The site on this Plantibacter thiosulfate sulfurtransferase posed a mixed chemical problem: aromatic and aliphatic side chains lay among aspartates and arginines, so a binder had to cover greasy surface beside charges that are costly to bury. The binder was a nanobody, compared here across a series of variants. All structures were modeled, and every outcome is a prediction drawn from the modeled interface, not a measurement.

Target sequence: MLPTTVVIRAAASYGGRMTSTHAPFLVDPLVSTQWLADHLGSESLIVLDASVVELPPLDDGPVRLVSGYDLYLFDGHVPGAVFVELLDTGRGLGASSAEEVRRGAAAIGVTEQHTLVLYDQLDGRSAERLRAALTGAGYERVALLDGGLGRWRSEARELRFGRPDGSFGA

Starting nanobody: ELQLVESGGGLVQAGGSLTVSCAASGFTFSDYSMGWSRQAPGKERELVAYISVLGYTWYEDTVKGRFTISRDNAKNTLYLQMNSLKPEDTAMYYCARFRQGDIDPDYWGQGTQVTVSG

Numbering runs sequentially along each chain, not by an antibody scheme. Each step was built on and compared with the reference, the best design up to that point.

Tyr50Leu + Ile103Leu scored above the starting design and became the reference. In CDR2, Leu50 kept the packing against target Phe74 but gave up Phe168 and a hydrogen bond to Asp70, which binder Leu54 now reached through its backbone. In CDR3, Leu103 stayed on target Phe168 and traded Tyr69 and Arg163 for Leu73. Neither replacement could be credited alone.

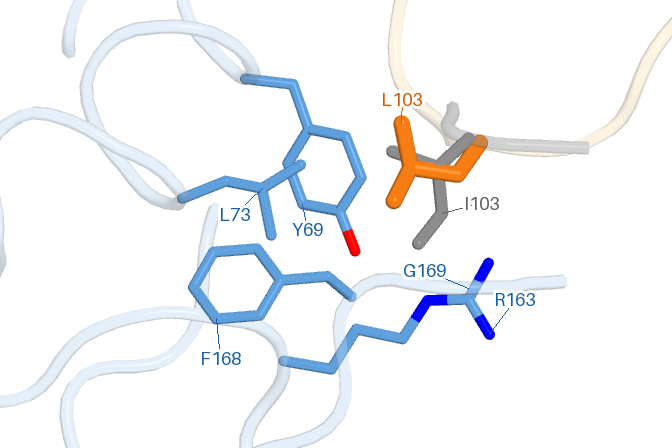
Ile103Leu, with the old side chain gray, the new one orange, and target residues including Tyr69, Leu73, Arg163 and Phe168 blue. These views use one predicted model apiece and draw its polar contacts as dashes; the text goes by what most predictions agree on, which may be fewer bonds.

Ser52Phe + Leu54His, both in CDR2, scored far below the reference. Ser52 had hydrogen-bonded to target Asp70, and Leu54 had rested against target Val53, Asp70 and Leu71. The variant could not be placed reliably; crowding at 52 and a polar ring in a largely greasy spot were both plausible causes.

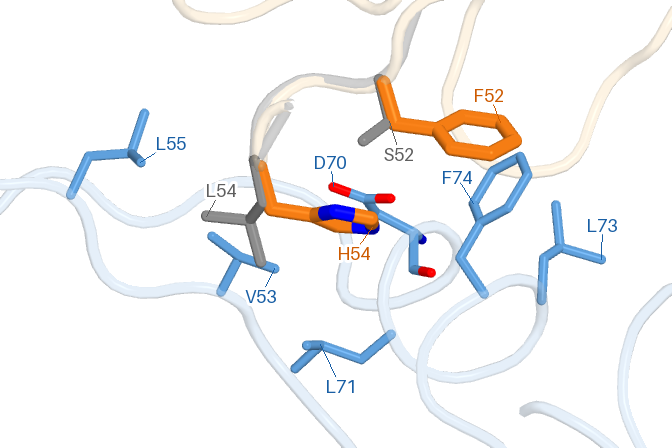
Ser52Phe + Leu54His laid onto the earlier pose, near target Val53, Asp70, Leu71 and Phe74.

Tyr56Leu + Pro105Ile also scored far below, and gave no dependable pose. Tyr56 in CDR2 had covered target Phe74 while hydrogen-bonding to Asp75, a double role leucine cannot fill. Pro105 in CDR3 had only grazed the target, though it may have shaped its loop.

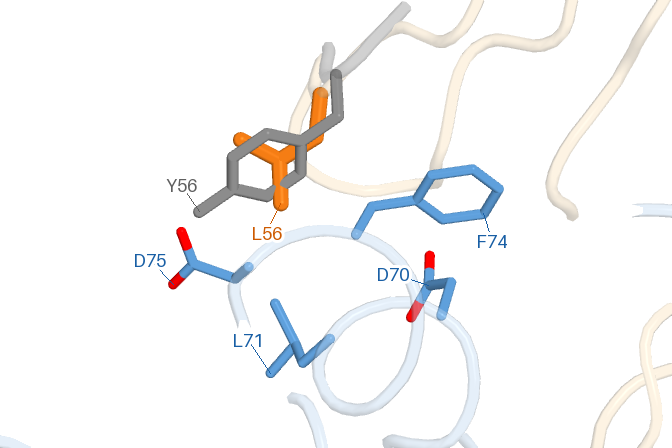
Tyr56Leu beside target Phe74 and Asp75.

With Asp102Ser, the design scored level with the reference, which was retained. This CDR3 position loosened its contact with target Tyr69, while binder Gln100 gained a hydrogen bond to the target Ser67 backbone and Leu103 reached target Arg163. The acid appeared dispensable.

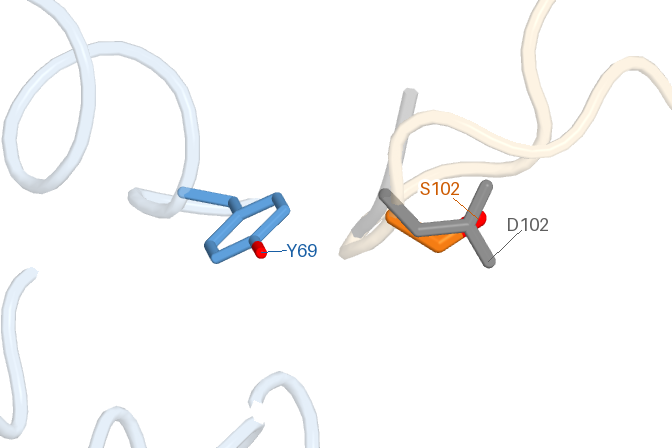
Asp102Ser beside target Tyr69.

The step Trp58Ile + Leu103Asp scored below the reference. Ile58 in CDR2 still met target Phe74 and Phe168, but Asp103 left Leu73 and Phe168 for contacts that included a salt bridge with target Arg163. Binder Leu50 also lost target Phe74. The new charge pair apparently did not repay the reduced nonpolar packing.

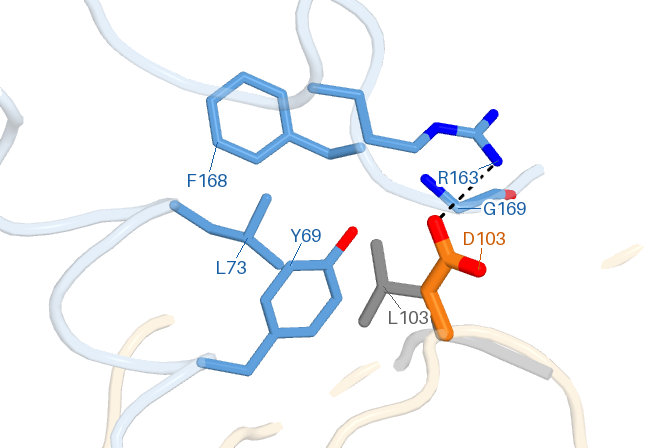
Leu103Asp among target Tyr69, Leu73, Arg163 and Phe168.

Ser30Ala, in CDR1, scored about even and was not carried forward. Serine had brushed target Leu55, Leu58 and Arg64, and alanine brushed only Leu55, so in this pose there seemed little to lose.

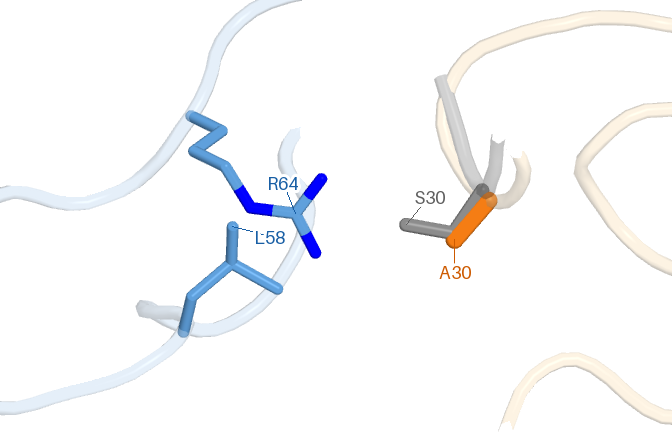
Ser30Ala near target Leu58 and Arg64.

The single CDR3 replacement Gln100Leu scored far below the reference. Glutamine had lain against target Val66, a neighbor that should suit leucine, yet no reliable pose emerged. That contact did not explain the result, although the amide may have mattered for reaching the nearby target backbone.

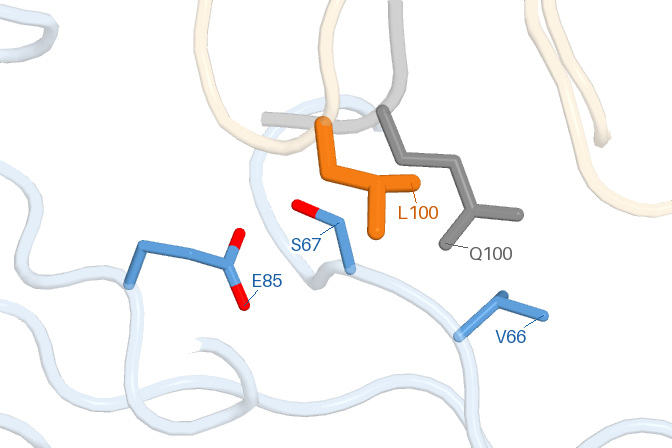
Gln100Leu near target Val66, Ser67 and Glu85.

Tyr56Arg + Pro105Asp scored below the reference. Arg56 formed a salt bridge with target Asp75, but lost Phe74 and came near the like charge of target Arg153, while Asp105 found no steady partner. The pose shifted, and the hydrogen bonds to target Asp70 from binder Ser52 and Leu54 gave way to one from Ser33. Repulsion may have offset the salt bridge.

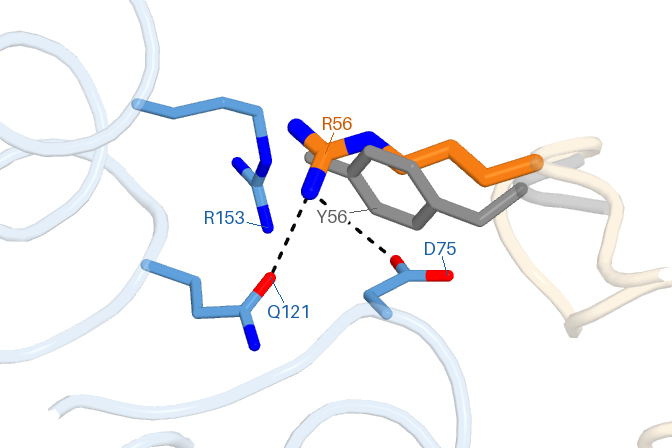
Tyr56Arg near target Asp75, Gln121 and Arg153, with the old binder laid onto the new pose.

Tyr56Gln + Gly101Asp likewise scored below. Gln56 preserved both the contact with target Phe74 and the hydrogen bond to Asp75. In CDR3, Asp101 lost glycine's backbone hydrogen bond to target Ser67 and sat against Glu85, probably an unfavorable meeting of acids. Binder Leu54 also let go of target Asp70.

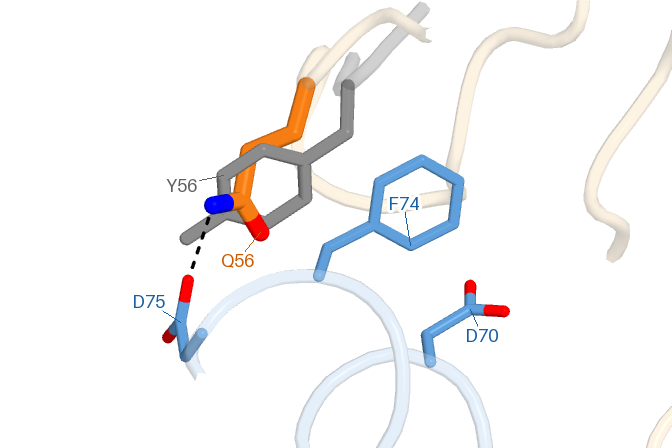
Tyr56Gln beside target Asp70, Phe74 and Asp75.

Thr28Tyr + Leu50Tyr scored above the reference, and both were carried forward. The restored Tyr50 hydrogen-bonded to target Asp70 and spanned Phe74 and Phe168, where leucine had reached only Phe74. In a shifted pose, binder Ser33 bonded to Asp70 in place of binder Ser52 and Val53, and framework Leu47 met target Phe168. Tyr28 in CDR1 made no steady contact, which suggested, without proving, that Tyr50 supplied the gain.

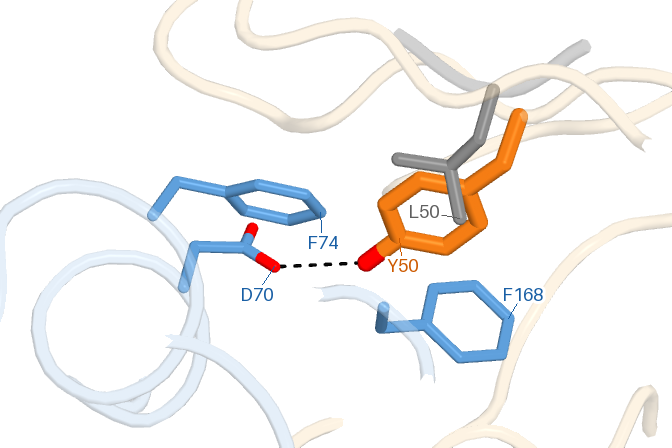
Leu50Tyr among target Asp70, Phe74 and Phe168.

Against this new reference, Ser52Lys scored far below. Serine had sat directly against target Asp70, and the lysine variant could not be positioned with confidence despite its complementary charge. Lack of room was a likely reason.

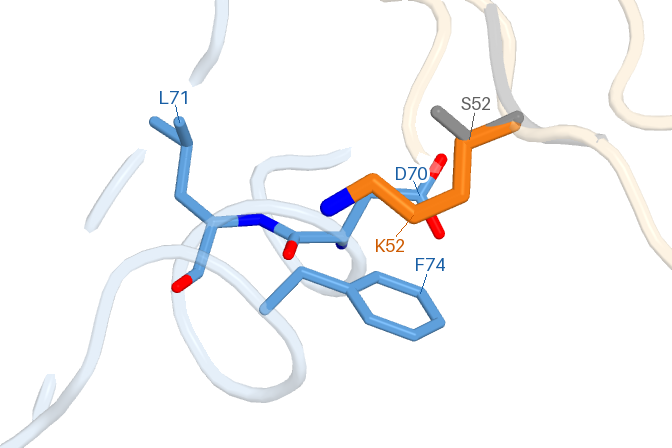
Ser52Lys laid onto the earlier pose, near target Asp70, Leu71 and Phe74.

The opposite charge, Ser52Glu, scored far below too, again without a trustworthy pose. Repulsion from target Asp70 may have contributed, but size was the simplest explanation covering phenylalanine, lysine and glutamate alike.

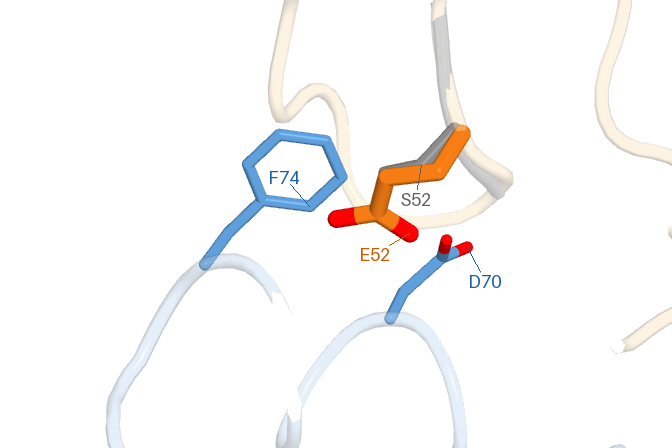
Ser52Glu laid onto the earlier pose, near target Asp70 and Phe74.

Asp102Ala + Leu103Phe scored far below the reference. Position 102 only skimmed target Tyr69 before and after. Phe103 kept target Leu73 and Phe168, added Phe74 and Gly169, and made a backbone hydrogen bond to Arg163, but lost Tyr69; binder Leu47 came off Phe168. These contacts did not account for so large a drop.

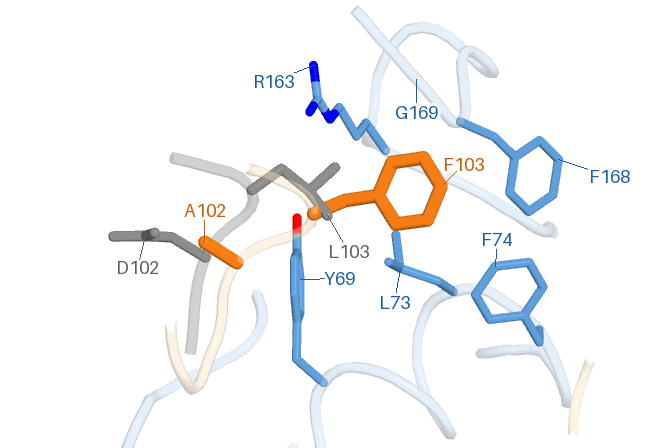
Asp102Ala + Leu103Phe among target Tyr69, Leu73, Phe74, Arg163 and Phe168.

For Gly101Gln + Leu103Ala, the score fell below the reference. Gln101 leaned on target Glu85, and Ala103 retained target Tyr69 and Phe168 but no longer reached Leu73. New backbone hydrogen bonds to target Arg163 seemingly did not make up for a shorter side chain at 103, added bulk at 101, or both.

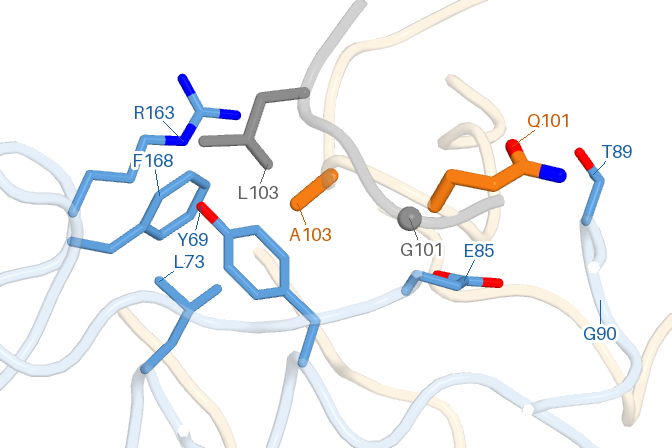
Gly101Gln + Leu103Ala among target Tyr69, Leu73, Glu85, Arg163 and Phe168.

Tyr28Ile scored above the reference and took its place. Where tyrosine had lacked a steady partner, isoleucine settled against target Leu58, and nearby binder Ser30 gained a hydrogen bond to target Arg64. The gain belonged to this one replacement, probably because a compact aliphatic group suited the target's loop leucine.

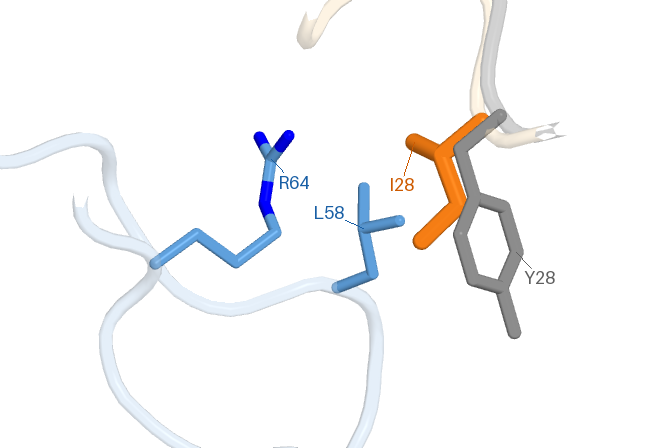
Tyr28Ile near target Leu58 and Arg64.

Asp31Asn + Tyr50Val scored below the updated reference. In CDR1, Asn31 reduced the salt bridge with target Arg64 to a hydrogen bond. Val50 lost the bond to target Asp70 and scarcely reached Phe74 and Phe168. Either loss could have explained the decline.

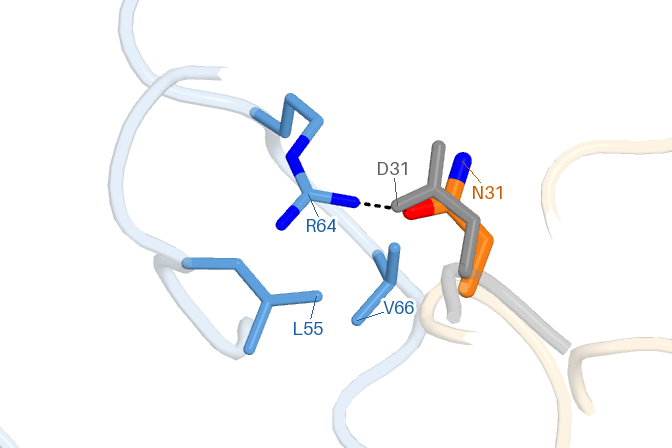
Asp31Asn beside target Leu55, Arg64 and Val66.

The CDR2 pair Val53Ser + Tyr56Ile scored far below the reference, leaving no credible pose. Binder Val53 had contacted target Leu55, and Tyr56 had engaged target Phe74 and Asp75. Serine offered less nonpolar surface and isoleucine no side-chain hydrogen bond, so both may have cost something.

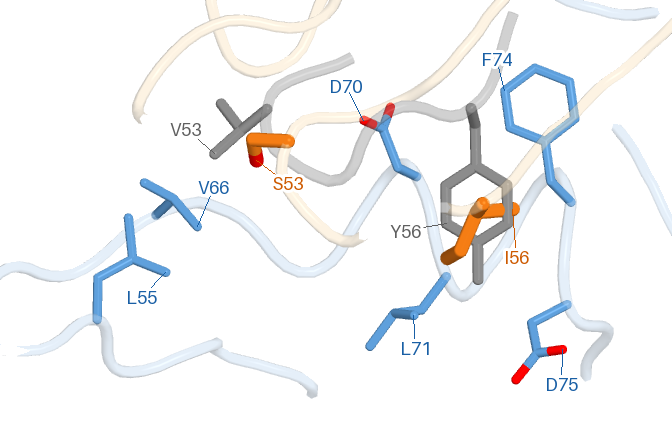
Val53Ser + Tyr56Ile near target Leu55, Phe74 and Asp75.

Gly101Phe scored below the reference. The ring reached target Leu73 and Phe168, and binder Asp102 gained a salt bridge with target Arg163, but glycine's backbone bond to target Ser67 disappeared. Binder Asp31, Leu47 and Leu103 also lost packing, which suggested that accommodating the ring disturbed the wider interface.

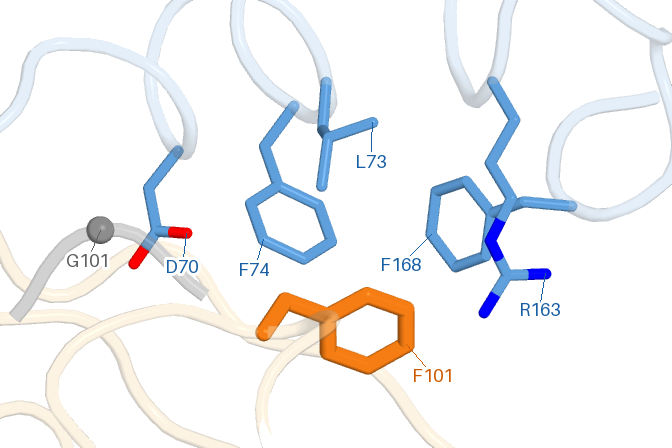
Gly101Phe near target Leu73, Arg163 and Phe168, with the old binder laid onto the new pose.

The best design overall was the one from the Tyr28Ile step, differing from the start by Thr28Ile + Ile103Leu. It scored far above the start, and its interface was predicted with moderate confidence.

Final nanobody: ELQLVESGGGLVQAGGSLTVSCAASGFIFSDYSMGWSRQAPGKERELVAYISVLGYTWYEDTVKGRFTISRDNAKNTLYLQMNSLKPEDTAMYYCARFRQGDLDPDYWGQGTQVTVSG

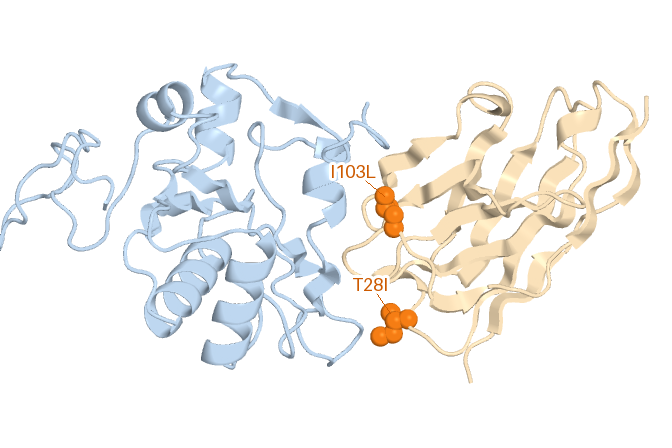
The final complex, with the target pale blue, the binder pale orange and the side chains that differ from the start as orange spheres.

The predictions favored an aromatic CDR2 face, with binder Tyr50, Tyr56 and Trp58 covering the patch formed by target Phe74 and Phe168, and the two tyrosines hydrogen-bonding to target Asp70 and Asp75. Around it they favored aliphatic side chains: Ile28 against target Leu58, binder Val53 against target Leu55, Leu54 against target Val53 and Leu71, and Leu103 against target Leu73 and Phe168. Polar contacts completed the modeled interface, with binder Ser30 and Asp31 holding target Arg64, Ser33 bonding to target Asp70, and Gln100 and Gly101 bonding to target Ser67.

The predictions argued most directly against bulky or charged residues at binder position 52, leucine at 100 and a large side chain in place of Gly101. Every variant that replaced Tyr56 or Leu103 also scored lower, though each carried a second replacement. Ser30Ala and Asp102Ser were tolerated in the earlier pose. No variant that added a salt bridge scored above its reference, so the models favored keeping the existing packing and hydrogen bonds over trading them for a charge pair.